Side Chains at a Nanobody's Interface with an MmcQ/YjbR Protein

The target is a bacterial DNA-binding protein of the MmcQ/YjbR family: MTATYHDDLEFLWKKFPGNAVWRRADTHKWYAALLKVPQSKLGLAGDEIITIIDLRLATADLAKLIDNDRYFPGYHMNKNHWYSIILDGRVTDAEIFDRLQTSYDLAH

The starting binder is a nanobody (VHH): QVQLQESGGGLVQAGGSLRLSCAASGSSVRILLTTWYRQAPGKQREWVATMNFLGQTTYASSVEGRFTLSRDNAKNTVYLQMNSLKPEDTAVYYCNLVTGTGNYWGQGTQVTVSS

The site spans a helix, neighbouring strands and a loop of the target. At the start, the binder's CDR1 and CDR2 lie against the target's helical I96, F97 and L100 and its strand residues W22 and L34, while CDR3 hydrogen-bonds to L87, G89, D93 and T51. Residues are numbered sequentially along each chain, not by an antibody scheme.

All structures and binding outcomes here are computer predictions rather than measurements. Each candidate makes replacements in the incumbent, the best binder so far, and is compared with it.

The L32D+L33F candidate is predicted to underperform the incumbent by a wide margin. In the incumbent, CDR1's L32 rests on the target's I96 and F97, and its neighbour L33 on the target's A20, W22 and L34. The candidate has no reliable pose, so its contacts are unknown. Burying aspartate's charge against a hydrophobic surface is a plausible cost, though the two replacements cannot be judged separately.

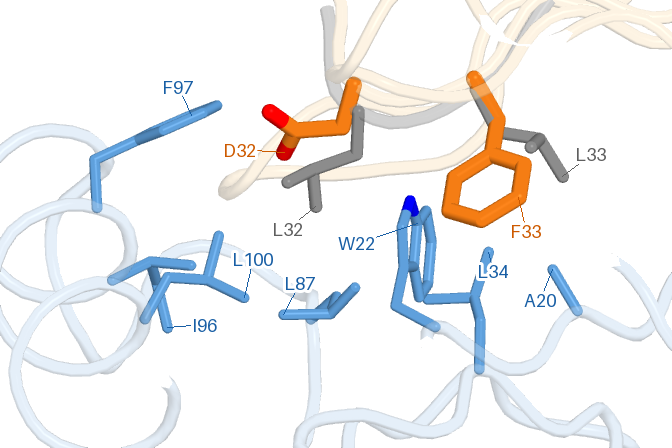
L32D+L33F is laid onto the incumbent's pose near the target's W22, L34, I96 and F97, with old side chains gray, new ones orange and target residues blue. Throughout, dashed lines are the polar contacts of just the one model drawn; some don't hold up in repeat predictions, and the text doesn't count them.

Following L32P+G102S, the target is expected to be bound worse than by the incumbent. No dependable pose emerges. Proline shortens the binder's reach toward the target's I96 and F97 and constrains CDR1. In CDR3, G102 makes a backbone hydrogen bond with the target's L87, and serine may not suit a conformation open to glycine.

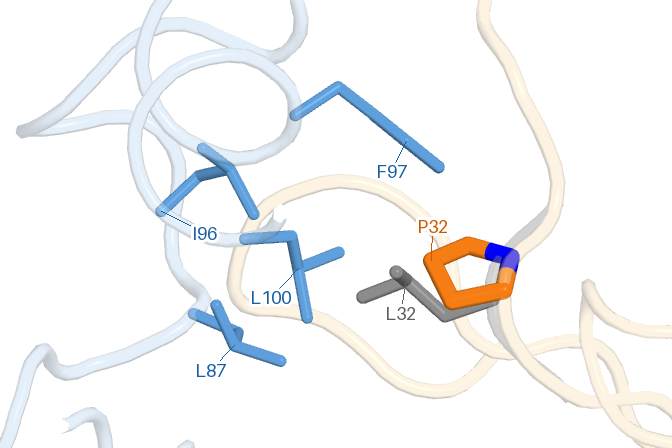
L32P is overlaid on the incumbent's pose beside the target's L87, I96, F97 and L100.

Upon I31V+Y59V, the complex is predicted to form about as readily. The binder's position 31 only grazes the target's F97 with either side chain, and position 59 in CDR2 has no lasting target contact before or after. Trimming such peripheral residues appears to matter little, and the incumbent stays.

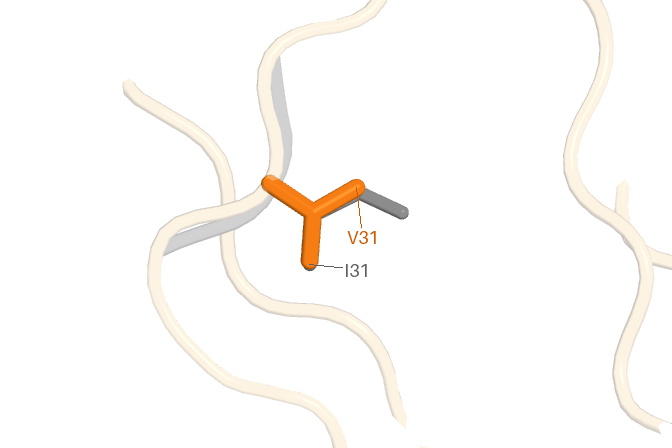
I31V is shown with no target residue near enough to draw.

L32Y+T99K seems to diminish predicted affinity sharply. The candidate cannot be placed with confidence. Tyrosine puts a larger, rigid ring where leucine fits against the target's I96 and F97. Lysine puts a long, charged chain where CDR3's T99 just brushes the target's L87 and D93. Crowding at either position could be responsible.

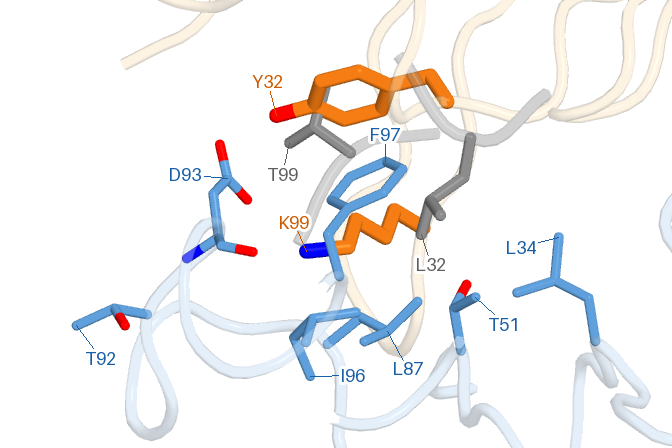
L32Y+T99K is superimposed on the incumbent's pose, with the target's L87, D93, I96 and F97.

The T58H+Y59I candidate's computed binding parallels the incumbent's. Neither of these CDR2 positions holds a steady contact in the incumbent. Afterwards, the histidine only skims the target's K14 and the isoleucine remains unengaged, which fits the lack of change. Neither replacement is kept.

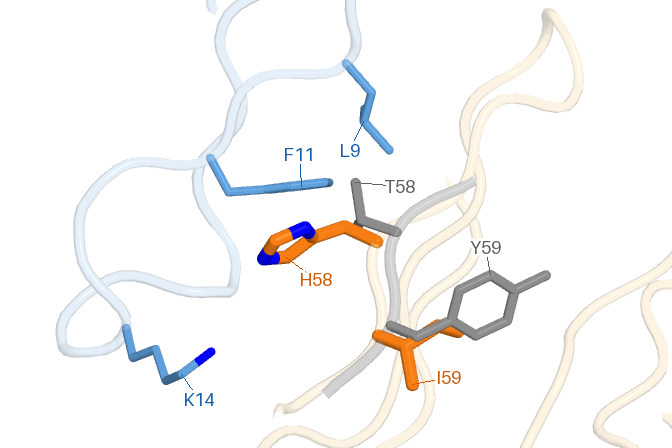
T58H+Y59I is shown with the target's L9, F11 and K14.

With L32R+G102S, the target is expected to be bound far worse than by the incumbent. There is no trustworthy pose to inspect. Arginine brings bulk and charge to the hydrophobic contact with the target's I96 and F97, and serine again replaces the glycine bonded to the target's L87. Since G102S also accompanies the milder loss with proline, arginine may be the more disruptive residue at the binder's position 32.

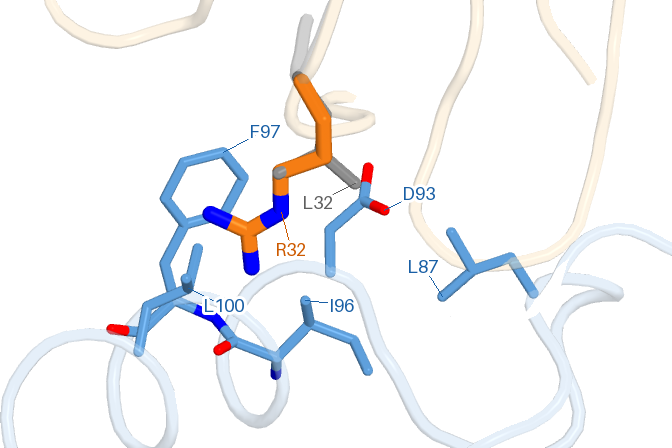
L32R is laid onto the incumbent's pose among the target's L87, D93, I96, F97 and L100.

Upon R30D+L32A, the modelled complex forms much less readily. Both original CDR1 side chains lean on the target's F97, and L32 also covers its I96. The candidate's pose is uncertain, but both new side chains are shorter and probably leave this patch exposed. Aspartate also reverses the charge near the target's acidic D93.

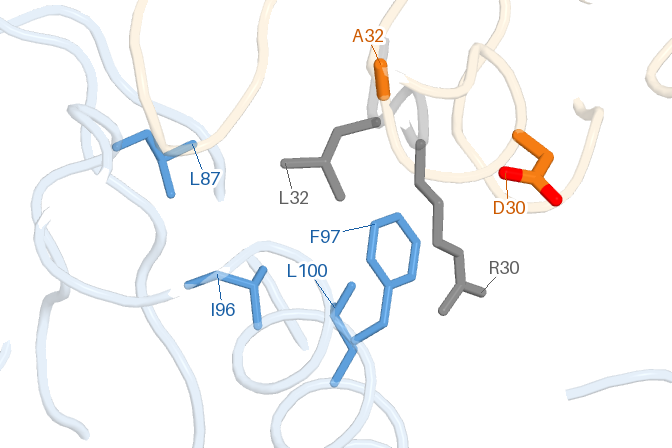
R30D+L32A is overlaid on the incumbent's pose by the target's L87, I96, F97 and L100.

L32V+L54F appears to cut predicted affinity heavily. Again no convincing pose is found. Valine is hydrophobic, but it is shorter than leucine and branches closer to the backbone, so it may fit the target's I96 and F97 poorly. Phenylalanine enlarges a CDR2 residue that only grazes the target's Y31. The losses at the binder's position 32 together suggest that shape matters as well as hydrophobicity, although each involves a second replacement.

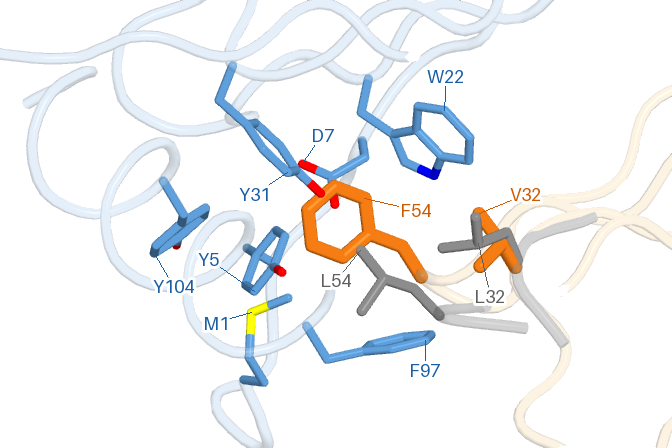
L32V+L54F is superimposed on the incumbent's pose, with the target's W22, Y31, F97 and Y104.

The T99S+G100S candidate is predicted to outperform the incumbent. The binder's G100 makes backbone hydrogen bonds to the target's G89 and D93. Serine keeps the G89 bond, adds a backbone bond with D88, and packs against D93 and I96 in place of the D93 bond. The binder's S99 only brushes the target's L87. In CDR1, V29 now contacts the target's D93 and R30 forms a salt bridge with it. Small polar residues plausibly seat CDR3 more closely along the target's loop. Both replacements carry forward in the new incumbent.

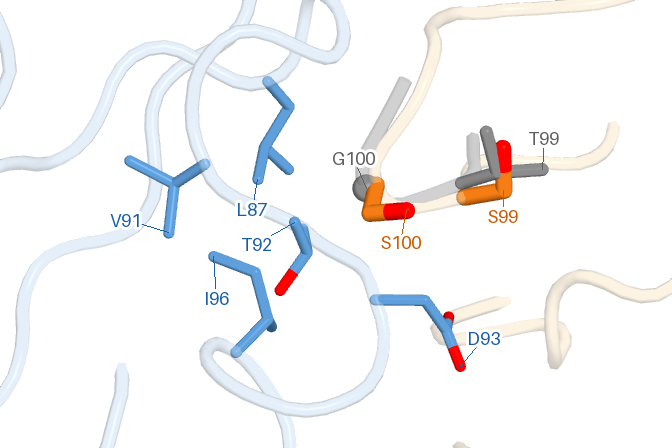
T99S+G100S is shown beside the target's L87, V91, T92, D93 and I96.

Following S100R+N103F, the target is expected to be bound far worse than by the incumbent. The binder's S100 lies close against the target's D88, G89, D93 and I96, while its N103 now rests on the target's K36. The candidate has no reliable pose. Arginine might pair with D93 in principle, but two bulky side chains may keep CDR3 too far away for its backbone bonds.

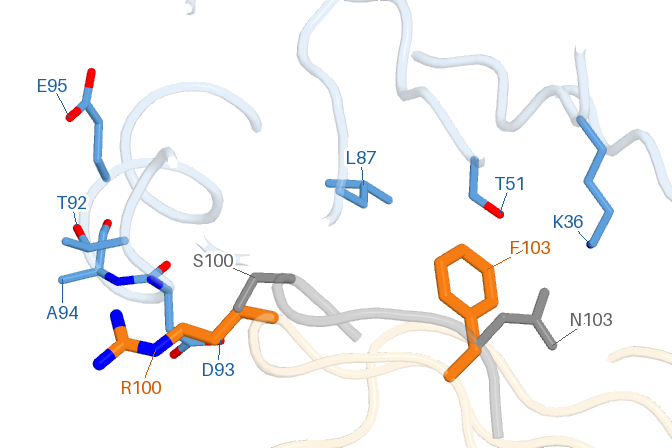
S100R+N103F is laid onto the incumbent's pose near the target's K36, T51, L87 and D93.

Upon L33F+N103T, the complex is predicted to form more readily. The pose shifts. The binder's L33 lies on the target's W22 and L34, whereas phenylalanine spans W22, Y31 and L100, a largely aromatic surface that should suit a flat ring. The binder's T103 contacts the target's L34 and hydrogen-bonds to K36, which asparagine merely rests against. The binder's L32 also gains the target's L100, and its F53 gains Y31.

In exchange, the binder's V29 leaves the target's D93, its N52 leaves W22, and its R30 trades the D93 salt bridge for packing. Both replacements enter the new incumbent, and the credit belongs to the pair. The earlier loss with L32D+L33F now looks more likely to stem from the aspartate.

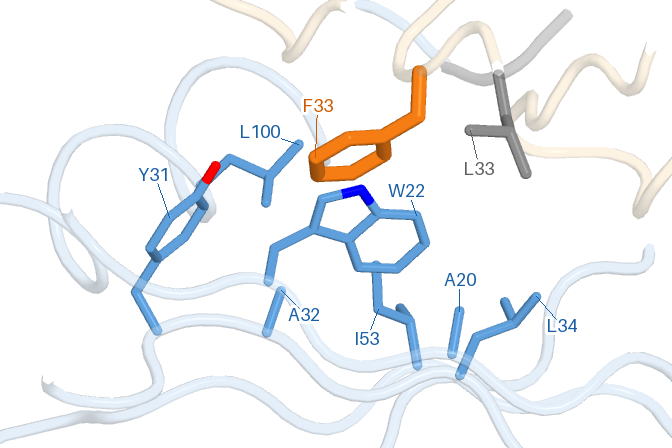
L33F is shown among the target's W22, Y31, L34 and L100.

T58V+G102R seems to diminish predicted affinity greatly. No dependable pose is obtained. The binder's T58 has no steady contact and earlier accepts histidine, so suspicion falls on the arginine. It replaces the glycine whose backbone bonds with the target's L87, where a long side chain may be hard to accommodate.

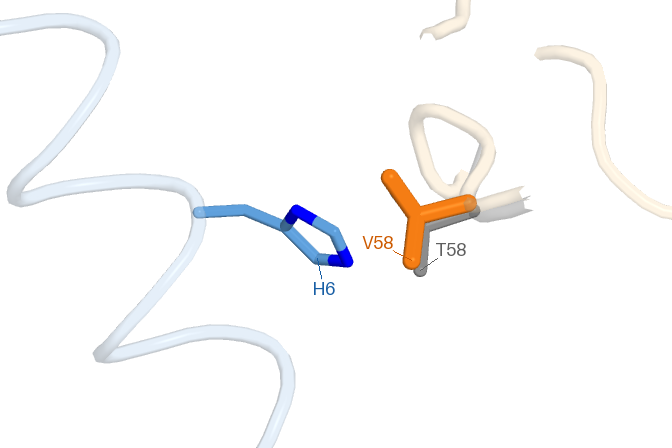
T58V is overlaid on the incumbent's pose near the target's H6.

The I31V+F33L candidate's computed binding falls far below the incumbent's. The binder's V31 only grazes the target's F97. Leucine at 33 gives up the ring's contacts with the target's W22, Y31 and L100 and reaches L34 instead. As the pose shifts, the binder's L32 trades the target's L100 for L87, and its F53 loses Q101 and Y104 while gaining W22. Since I31V appears harmless earlier, losing the ring is the likelier cause.

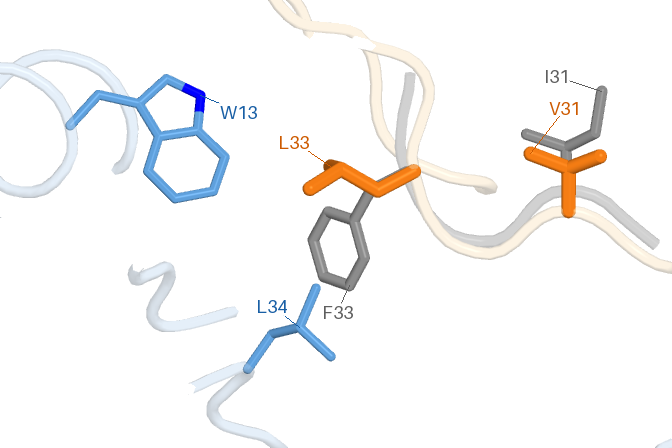
I31V+F33L is shown with the old binder laid onto the new pose, by the target's W13 and L34.

With F33Y+Q56F, the target is expected to be bound much worse than by the incumbent. Tyrosine keeps the target's W22 but exchanges Y31 and L100 for L34. In CDR2, Q56 hydrogen-bonds to the target's Y104, whereas phenylalanine cannot and rests on A25. The pose moves, pulling the binder's L32 off the target's L100 and its F53 off Y31 and Q101. A hydroxyl unwelcome in the hydrophobic patch, the lost bond, or both could explain this.

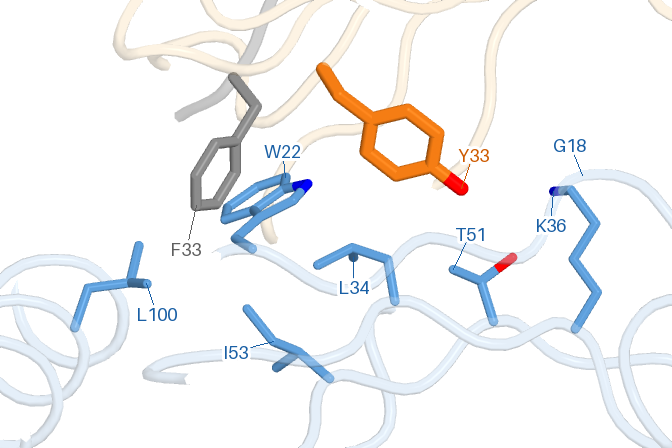
F33Y is shown with the target's W22, L34, I53 and L100.

Upon N52D+S99A, the modelled complex forms about as readily. In CDR2, aspartate is close to asparagine in shape and preserves its hydrogen bond to the target's Y31. Alanine, like serine, only brushes the target's L87. The binder's T50 gains a hydrogen bond to the target's W22, while its T103 loses contact with L34. The incumbent is retained.

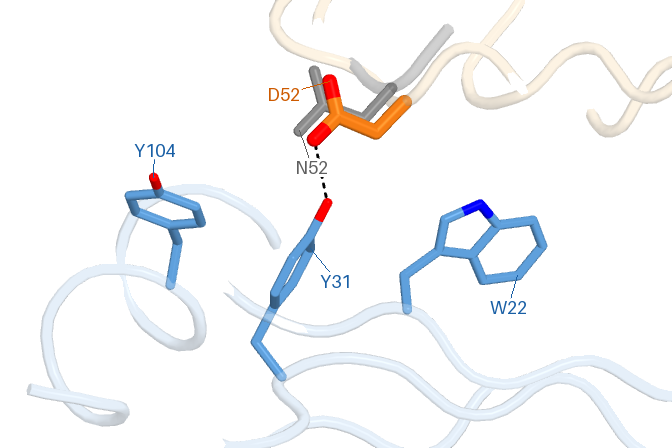
N52D is shown beside the target's W22, Y31 and Y104.

F33L+G102R appears to reduce predicted affinity steeply. Leucine again contacts the target's L34 instead of W22, Y31 and L100, and arginine merely grazes L87, without glycine's backbone bond. In the shifted pose, the binder's L32 leaves the target's I96 and L100 for W22, and its N52 loses the Y31 bond. The binder's R30 regains its salt bridge with the target's D93, which evidently does not compensate.

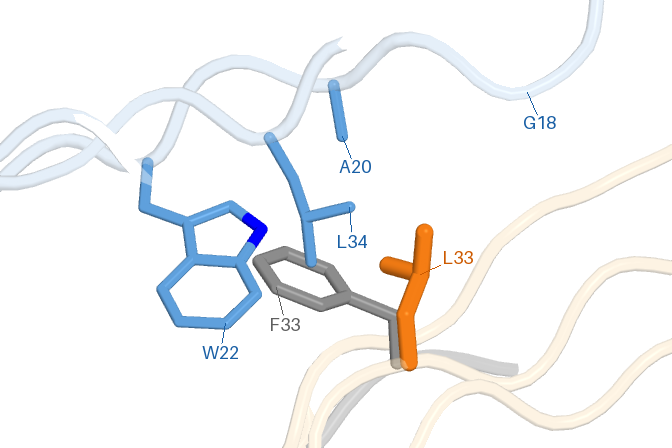
F33L is shown with the old binder laid onto the new pose, near the target's A20, W22 and L34.

The V29S+N52K candidate is predicted to underperform the incumbent badly. The binder's position 29 only skims the target's D93 as either valine or serine. Lysine at 52 drops the hydrogen bond to the target's Y31 and lies against W22. Given that aspartate is tolerated there, the position probably favors a short hydrogen-bond acceptor over a long, positive chain.

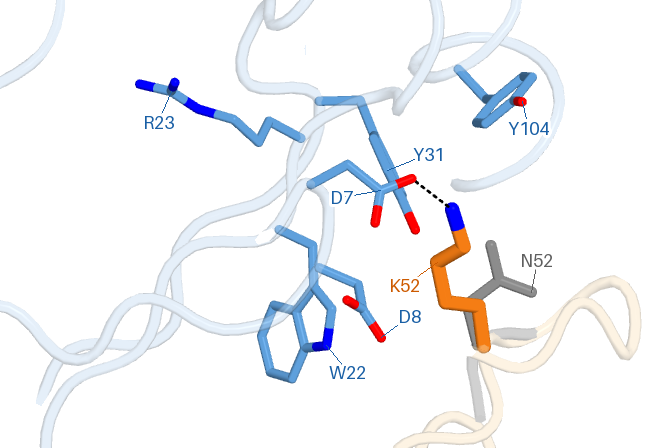
N52K is shown among the target's W22, R23, Y31 and Y104.

The best design overall carries L33F+T99S+G100S+N103T and is predicted to bind far better than the start, with a confidently modelled interface: QVQLQESGGGLVQAGGSLRLSCAASGSSVRILFTTWYRQAPGKQREWVATMNFLGQTTYASSVEGRFTLSRDNAKNTVYLQMNSLKPEDTAVYYCNLVSSTGTYWGQGTQVTVSS

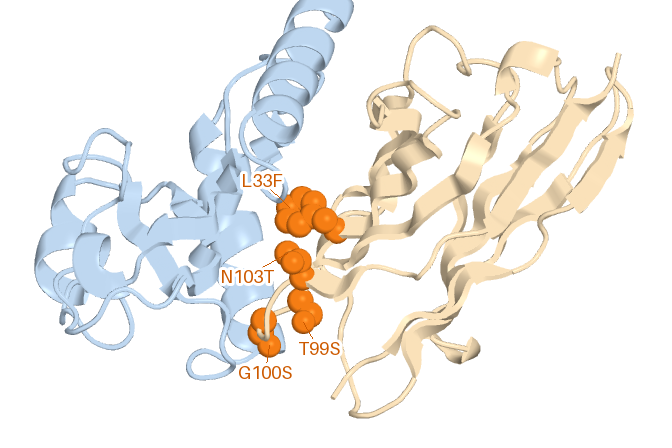
The whole final complex has the target in pale blue, the binder in pale orange and the side chains that differ from the start as orange spheres.

The predictions favor a binder that covers this target's hydrophobic surface with closely fitting side chains, though paired replacements leave each preference an inference. Leucine at binder position 32 suits the target's I96, F97 and L100, and phenylalanine at 33 suits W22, Y31 and L100. The binder's R30 lies along the target's D93 and F97, and its F53 reaches from Y31 across the helix to Y104. The binder's V98 covers the target's W22 and L34, and its framework Y37 and R45 rest on W13.

Around this core, the predictions favor hydrogen bonds: asparagine or aspartate at binder position 52 for the target's Y31, glutamine at 56 for Y104, and threonine at 103 for K36. CDR3 does best with small residues, namely serine or alanine at 99, serine at 100 and glycine at 102, the latter two bonding to the target's backbone from L87 to G89. Binder positions 31, 58 and 59 look more forgiving. The changes to avoid are replacing leucine at 32, using leucine or tyrosine at 33, putting lysine at 52, and adding bulk where CDR3 meets the target's loop.